A protein surface built from helices, with oily side chains set among polar and charged ones, poses a double problem. A partner must cover the hydrophobic groups closely while compensating any polar group that it cuts off from water. The site considered here is such a surface, on a bacterial NIF system FeS cluster assembly NifU C-terminal domain-containing protein, and its partner is a 93-residue minibinder.

The target sequence is: MEQIIPQQHRELASRIELALSQIRPYLEADAGDITLKEITEDLVVKVELHGSCVDCSLISMTMKGGVESAIKSVAPEIKSIEAINL

The starting binder is: DDDEDILRERVIRNFYRFAKQIYRRIRRRLARAAAAGGDDDDDDDDDGDLSDDERRRYRRELEKMERFLERIWERILELRRRRAERRARRAAS

Predicted starting complex, target first:
Amino acid sequence: MEQIIPQQHRELASRIELALSQIRPYLEADAGDITLKEITEDLVVKVELHGSCVDCSLISMTMKGGVESAIKSVAPEIKSIEAINL
Amino acid sequence: DDDEDILRERVIRNFYRFAKQIYRRIRRRLARAAAAGGDDDDDDDDDGDLSDDERRRYRRELEKMERFLERIWERILELRRRRAERRARRAAS
Repeated sequence: MEQIIPQQHRELASRIELALSQIRPYLEADAGDITLKEITEDLVVKVELHGSCVDCSLISMTMKGGVESAIKSVAPEIKSIEAINL
Repeated sequence: DDDEDILRERVIRNFYRFAKQIYRRIRRRLARAAAAGGDDDDDDDDDGDLSDDERRRYRRELEKMERFLERIWERILELRRRRAERRARRAAS
């Protein structure tokens, strides 16, 4: 929809969306959300985090790191994960 | 489909493992501070790297993380149960 996904990465995007769907309910408990925005040709995955608590708590750091770990578990070929607005 | 549920569990398990790792780190840090400050011959020494306010903050964060980890663990168990049920049905067919 508002995503930028090269055609050759459509299957990869499907796996990433599966990962996001599994963790999204836990983000929504804190009024947060996460959307896949782009997969670059270099295999950088860009996501947007919405409404998450962003103070300097360890819980906030856990959420960011946990998302990356979850995505890499089903998409190990990605180079890195980047949060556009955090 | 079994293949999707395997991926779903892998995702949630890795999410859980990372969160649990952070939880254990905080808990160990709080336990070290409590042991140094909780001995019989100490009374108000804020030793280690945690003040009373920081210990209280970490305690609150641990409580939030415990509820969070419980919800994730319940999802893992549900996915495992569904998979075991499907394996049993395939073996019976």

All complexes are modeled, so both the structures and the binding outcomes are predictions rather than measurements.

The binder meets the target with two helices. The first presents positions 7 to 26, including Val11, Phe15 and Phe18, and the second presents positions 58 to 75, including Met65 and Phe68. Each mutant is made from, and compared with, the best design so far, called the template.

R8L+R75D is likely to be neutral for binding relative to the template. In the first helix, Leu8 touches the target's Leu18 and Gln22, just as arginine does. In the second, Asp75 trades a hydrogen bond with target Gln22 for one with target Tyr26. The mutations may each matter little or may cancel, and neither is kept.

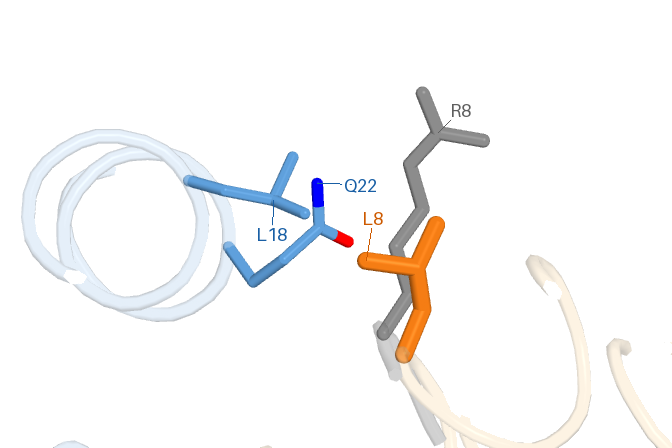
R8L, with the old side chain in gray, the new one in orange, and target Leu18 and Gln22 in blue. Each close-up shows one of several predicted models, with close polar atoms joined by dashes; some don't hold up in repeat predictions, and the text doesn't count them.

I22D+M65L versus the template gives a predicted advantage to the mutant. In the first helix, Ile22 simply rests against target Thr62, whereas Asp22 also hydrogen-bonds to it. In the second, Leu65 keeps methionine's contact with Thr62 but lets go of target Ile59, and binder Phe68 gains target Leu27. Giving a threonine a polar partner plausibly helps, although this comparison cannot divide the credit. The double mutant becomes the template.

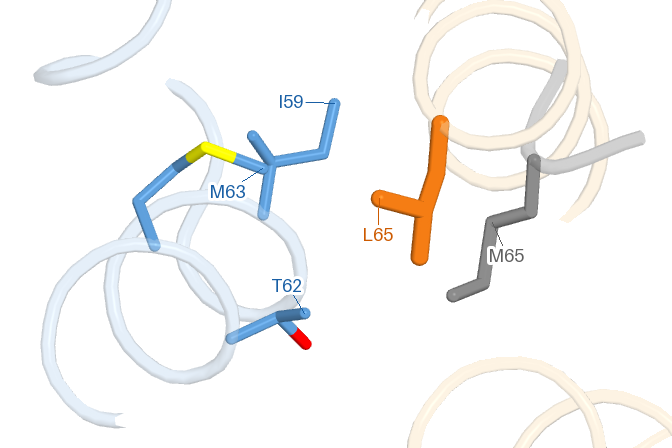
M65L beside target Ile59, Thr62 and Met63.

The D22K mutant is predicted to associate with the target less readily than the template. Lysine still reaches target Thr62, but the hydrogen bond disappears. A short side chain that accepts hydrogen bonds seems to suit this spot better than a long, positive donor. Asp22 stays in the binder.

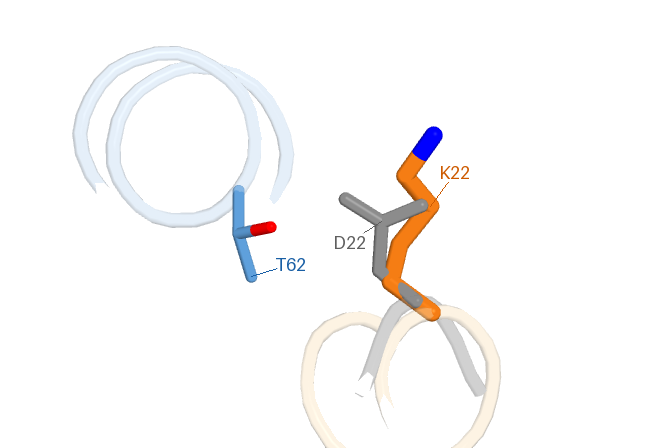
D22K beside target Thr62.

The computed verdict on R10I+D22Q is reduced binding. In the first helix, Arg10 hydrogen-bonds to the backbone of target Ser73, a residue that Ile10 only grazes. Binder Gln22, like lysine, touches target Thr62 without bonding to it, so being polar does not guarantee the interaction. Either loss could explain the decline, and the pair is dropped.

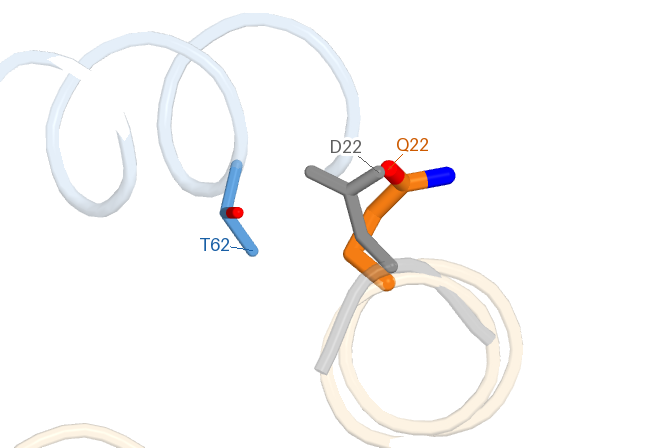
D22Q beside target Thr62.

E61K is likely to be strongly detrimental to binding relative to the template. Glu61, in the second helix, lies against target Cys56, Leu58 and Ile59 and hydrogen-bonds to the Leu58 backbone. Lysine also bonds to that backbone and adds a bond to target Thr62, but it leaves Cys56, and binder Ile26 loses Leu58. Charge may be the larger issue: these target residues lie around the start of a helix, where exposed backbone amides generally favor a negative group. The template keeps Glu61.

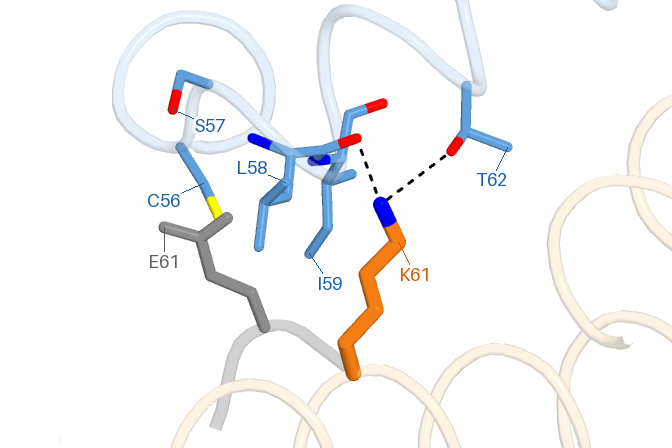
E61K among target Cys56, Ser57, Leu58, Ile59 and Thr62.

L7V+F15L versus the template gives the modeled advantage to the template. Both mutations shrink hydrophobic side chains in the first helix. Val7 scarcely reaches target Leu18 and Val74, on which Leu7 rests. Leu15 retains target Ile23 and Gly66 but gives up the phenyl ring's contacts with Met63 and Val67. Poorer filling of the interface is a reasonable explanation, at either position or both, and neither mutation is kept.

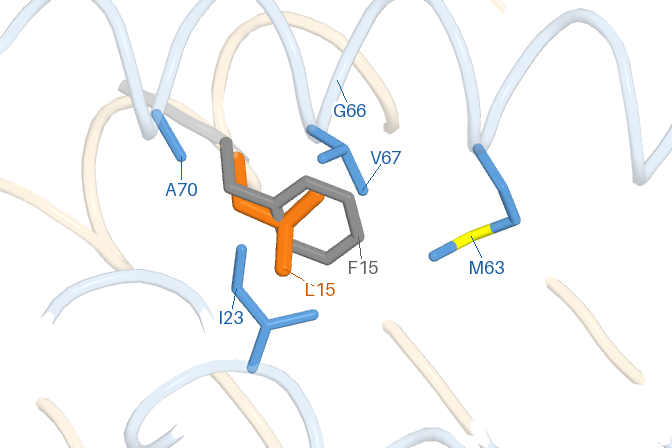
F15L among target Ile23, Met63, Gly66, Val67 and Ala70.

The E61L mutant is expected to associate far less readily than the template. Leucine still touches target Leu58 and Ile59, but its side chain cannot hydrogen-bond to their backbone. Binder Phe15 also loses target Met63, and binder Ile26 loses target Leu58. Hydrophobic neighbors apparently do not make this a hydrophobic position, perhaps because the backbone is the partner that matters. The template stands.

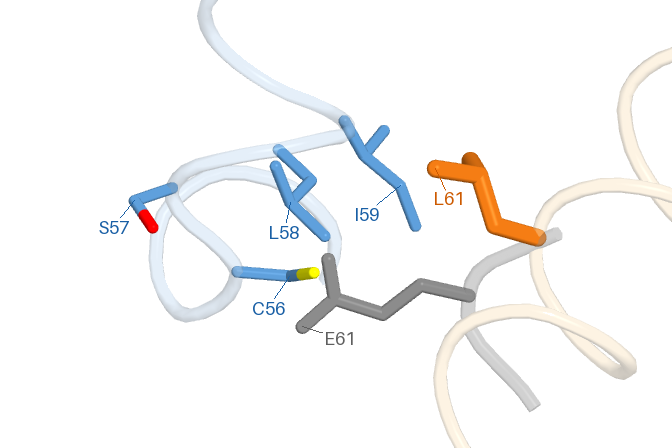
E61L near target Cys56, Ser57, Leu58 and Ile59.

The predicted verdict on R8L, now made alone, is reduced binding. Leucine keeps arginine's contact with target Gln22 and adds Leu18. Other contacts shift in both directions: binder Val11, for example, exchanges target Gln22 for Ile23, while binder Glu61 loses target Cys56. These changes do not clearly explain the result, and the mutation is set aside.

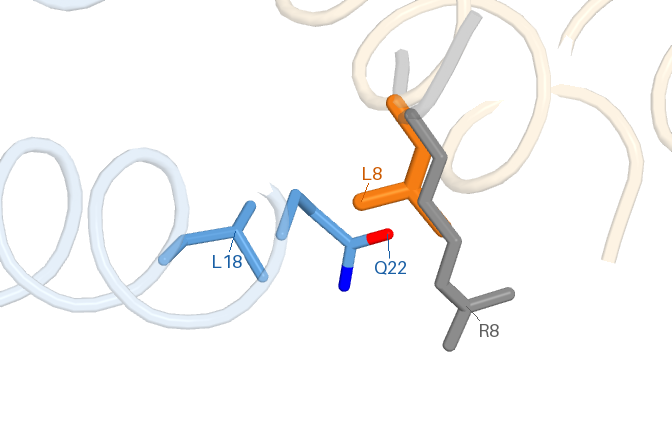
R8L beside target Leu18 and Gln22.

F68N is likely to be detrimental to binding compared with the template. Phe68, in the second helix, covers target Tyr26, Leu27 and Met63. Asparagine keeps only Tyr26, though it forms a hydrogen bond to that residue's backbone. Meanwhile, binder Asn14 and Glu61 lose their hydrogen bonds to the target. The new polar contact seems too little to repay these losses, so the binder retains Phe68.

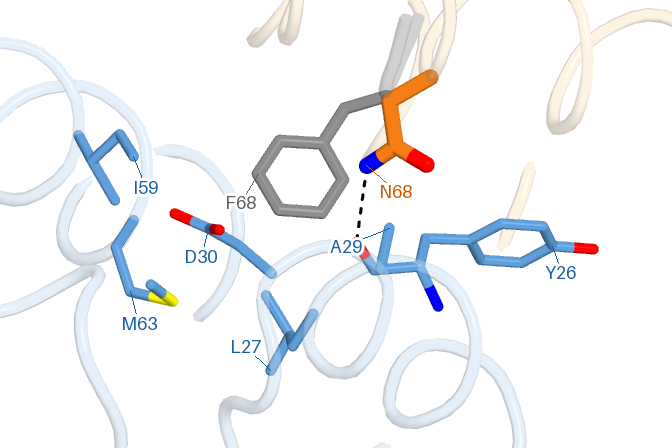
F68N among target Tyr26, Leu27, Ala29, Asp30, Ile59 and Met63.

F15D+I72L versus the template gives a large predicted advantage to the template. Before the change, binder Phe15 sits among target Ile23, Met63, Gly66 and Val67, and Ile72 in the second helix leans on target Tyr26. The mutant cannot be placed reliably on the target, so its contacts are unknown. Burying a charge in the nonpolar space around position 15 is a plausible cause, but I72L may contribute. Both are discarded.

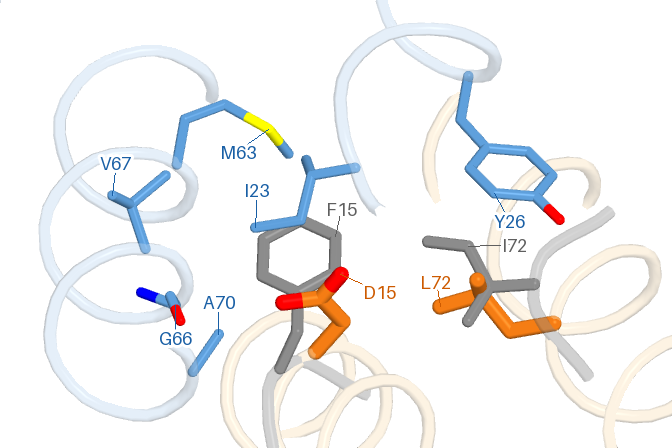
F15D+I72L, laid onto the template's pose, with target Ile23, Tyr26, Met63, Gly66, Val67 and Ala70.

The N14E+K64R mutant is predicted to associate more readily than the template. In the first helix, Asn14 touches target Ser69 and Ser73, with a backbone-mediated hydrogen bond to Ser69. Glu14 also bonds to Ser69 and extends its contacts to target Ala70. In the second helix, Arg64 preserves lysine's contact with target Ile59 and adds a salt bridge to target Asp30, a pairing suited to its broad, positive guanidinium group. Either mutation may supply the gain, and both enter the template.

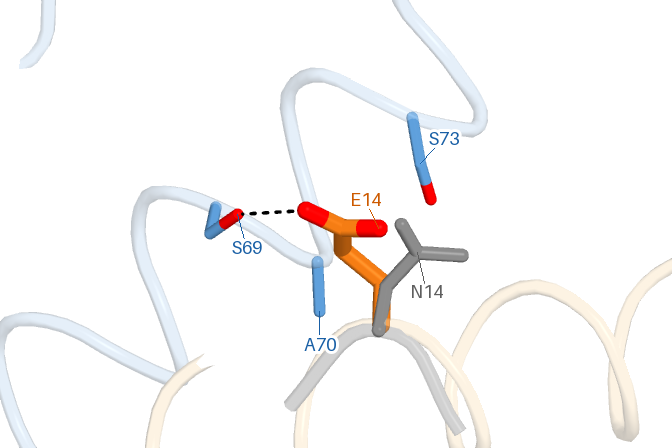
N14E beside target Ser69, Ala70 and Ser73.

The modeled verdict on R10L+L77Q is essentially unchanged binding. Binder Leu10 keeps arginine's contact with target Val74 and loses Ser73. Position 77, in the second helix, has no lasting contact with the target as either leucine or glutamine. This suggests some tolerance at both positions, but the template remains as it is.

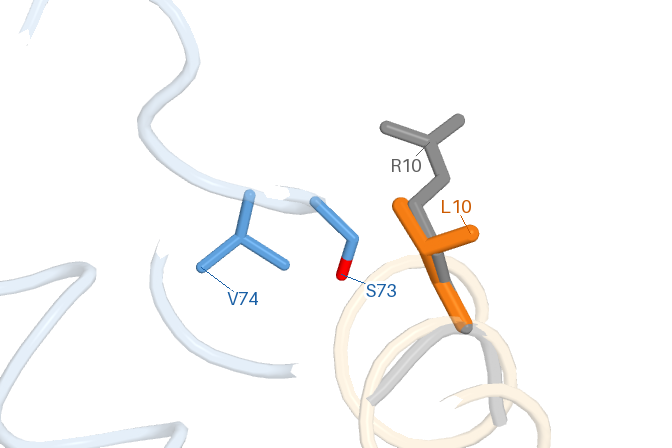
R10L beside target Ser73 and Val74.

F15Y+R75W is likely to be severely detrimental to binding relative to the template. There, binder Phe15 nestles against target Ile23, Tyr26, Met63 and Gly66, and binder Arg75 hydrogen-bonds to target Gln22. No dependable arrangement emerges for the mutant complex. Tyrosine's hydroxyl may lack room or a partner, or the bulky tryptophan may disturb the interface, and the two effects cannot be separated. Neither mutation goes forward.

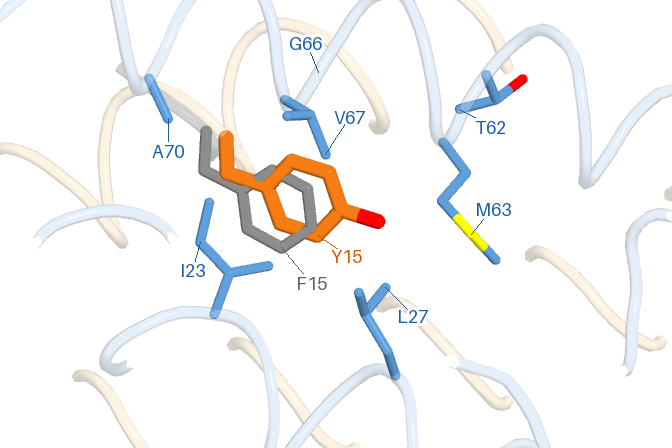
F15Y among target Ile23, Leu27, Thr62, Met63, Gly66, Val67 and Ala70.

R8I versus the template gives the computed advantage to the mutant. Isoleucine retains target Gln22 and adds Leu18. Nearby, binder Glu4 now reaches Leu18 too, and binder Leu7 meets target Arg15. Since leucine at position 8 also reaches Leu18 without predicted benefit, hydrophobicity alone is an inadequate explanation. Isoleucine's branching close to the backbone may fit better, although the two residues are tested in different templates. Ile8 is carried forward.

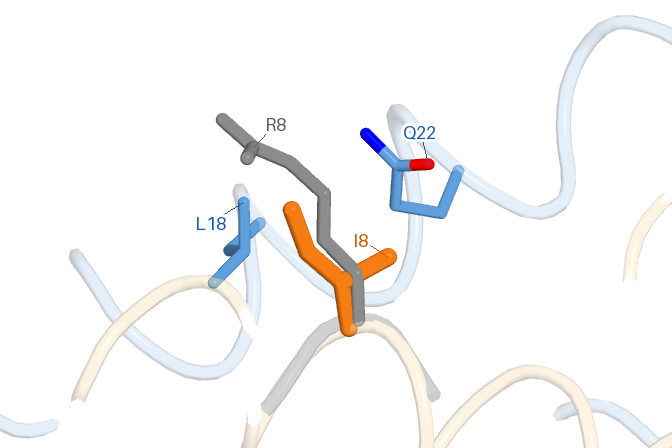
R8I beside target Leu18 and Gln22.

The L7M mutant is expected to associate about as readily as the template. Methionine touches the same target residues as leucine: Arg15, Leu18 and Val74. A flexible hydrophobic side chain of similar volume appears to do the same job, and the binder keeps Leu7.

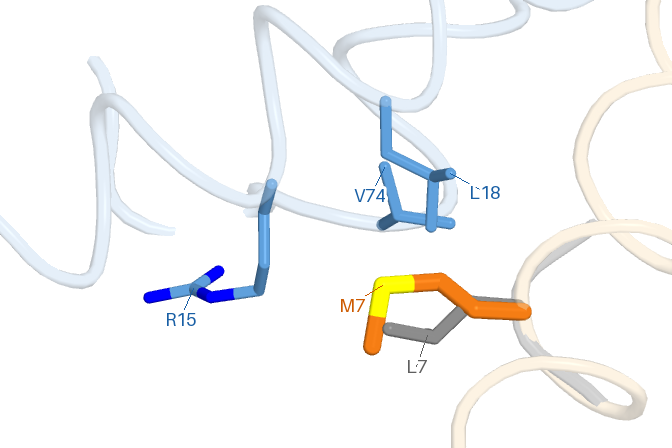
L7M near target Arg15, Leu18 and Val74.

The predicted verdict on R64L is greatly reduced binding. Leucine cannot form arginine's salt bridge with target Asp30, and it only brushes target Ile59. This single mutation shows that the modeled interface depends on binder Arg64, probably for both its charge and its reach. It does not reveal how much of the earlier N14E+K64R gain belongs to arginine. The template is unchanged.

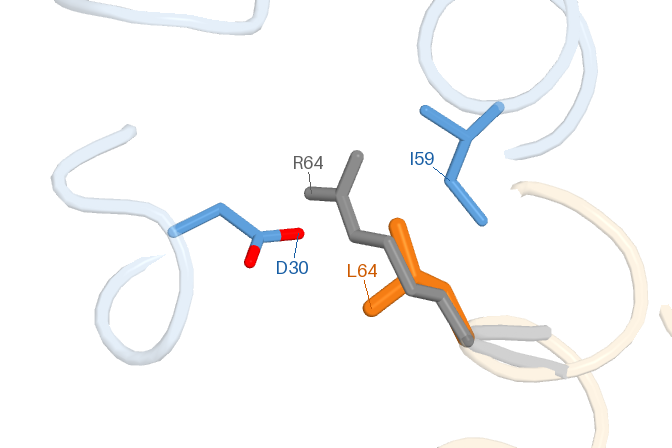
R64L with target Asp30 and Ile59.

G48D is likely to be neutral for binding relative to the template. Position 48 lies in the loop between the binder's helices, and neither glycine nor aspartate makes sustained contact with the target. That separation probably explains the tie, and the mutation is not adopted.

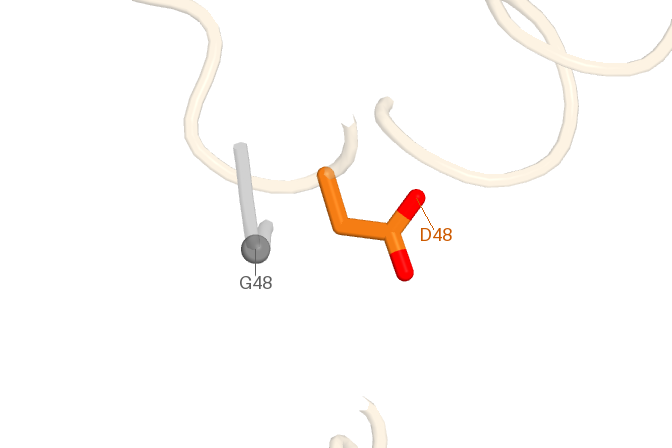
G48D, with the old binder laid onto the new pose and no target residue close enough to draw.

R27E+E61H versus the template leaves the template with a large predicted advantage. Position 27, in the first helix, does not engage the target consistently with either charge. Binder His61 keeps glutamate's contact with target Leu58 and its backbone hydrogen bond, which in this template goes to target Ile59, and it adds a bond to target Thr62. However, binder Leu7, Arg10 and Ile26 each lose contact with a target neighbor. Removing the negative charge at position 61 is again a suspect, though the pair cannot establish it. Both mutations are dropped.

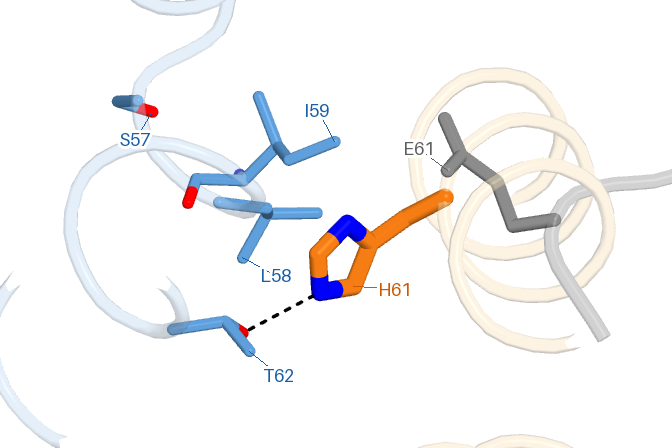
E61H in the double mutant, near target Ser57, Leu58, Ile59 and Thr62.

With E61H alone, the mutant is predicted to associate far less readily than the template, so R27E is not needed for a large decline. Histidine lies against target Leu58 and Ile59, this time without the backbone hydrogen bond, and binder Glu4 and Ile8 lose target Leu18. Lysine, leucine and histidine all fare poorly here, whether or not a backbone bond survives, which points to the carboxylate itself. The binder keeps Glu61.

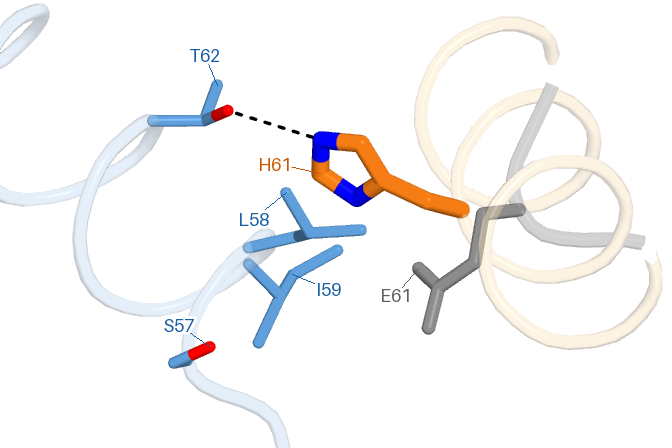
E61H as a single mutation, beside target Ser57, Leu58, Ile59 and Thr62.

The best design overall is therefore R8I+N14E+I22D+K64R+M65L. It is predicted to bind far better than the starting binder, and its interface is modeled with confidence.

Its sequence is: DDDEDILIERVIREFYRFAKQDYRRIRRRLARAAAAGGDDDDDDDDDGDLSDDERRRYRRELERLERFLERIWERILELRRRRAERRARRAAS

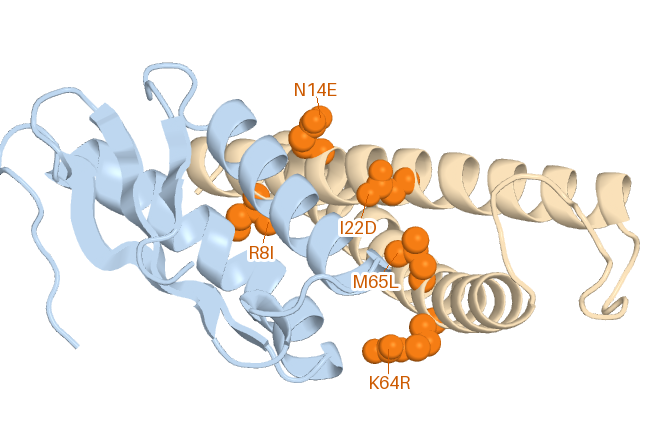
The final complex, with the target in pale blue, the binder in pale orange, and the side chains that differ from the start as orange spheres.

For this target, the predictions favor an aromatic center flanked by well-placed charges. Binder Phe15 covers target Ile23, Tyr26 and Gly66, while binder Phe68 covers target Tyr26 and Met63. The strongest single-mutation evidence supports two charged binder residues: glutamate at 61, against the backbone around target Leu58 and Ile59, and arginine at 64, reaching target Asp30. Aspartate is favored at binder position 22, where it hydrogen-bonds to target Thr62, and isoleucine at 8, against target Leu18 and Gln22. The binder's Glu14 and Leu65 belong to favorable pairs, but their separate contributions are unknown.

There appears to be more freedom at binder position 7, which accepts leucine or methionine, and at positions 48 and 77, which lack steady target contacts. The predictions argue against replacing the acids at 22 and 61 with neutral or positive residues, putting leucine at 8 or 64, or exchanging the ring at 68 for a small polar group. They also favor leaving binder Phe15 alone, since every mutant that alters it fares worse, although each carries a second mutation.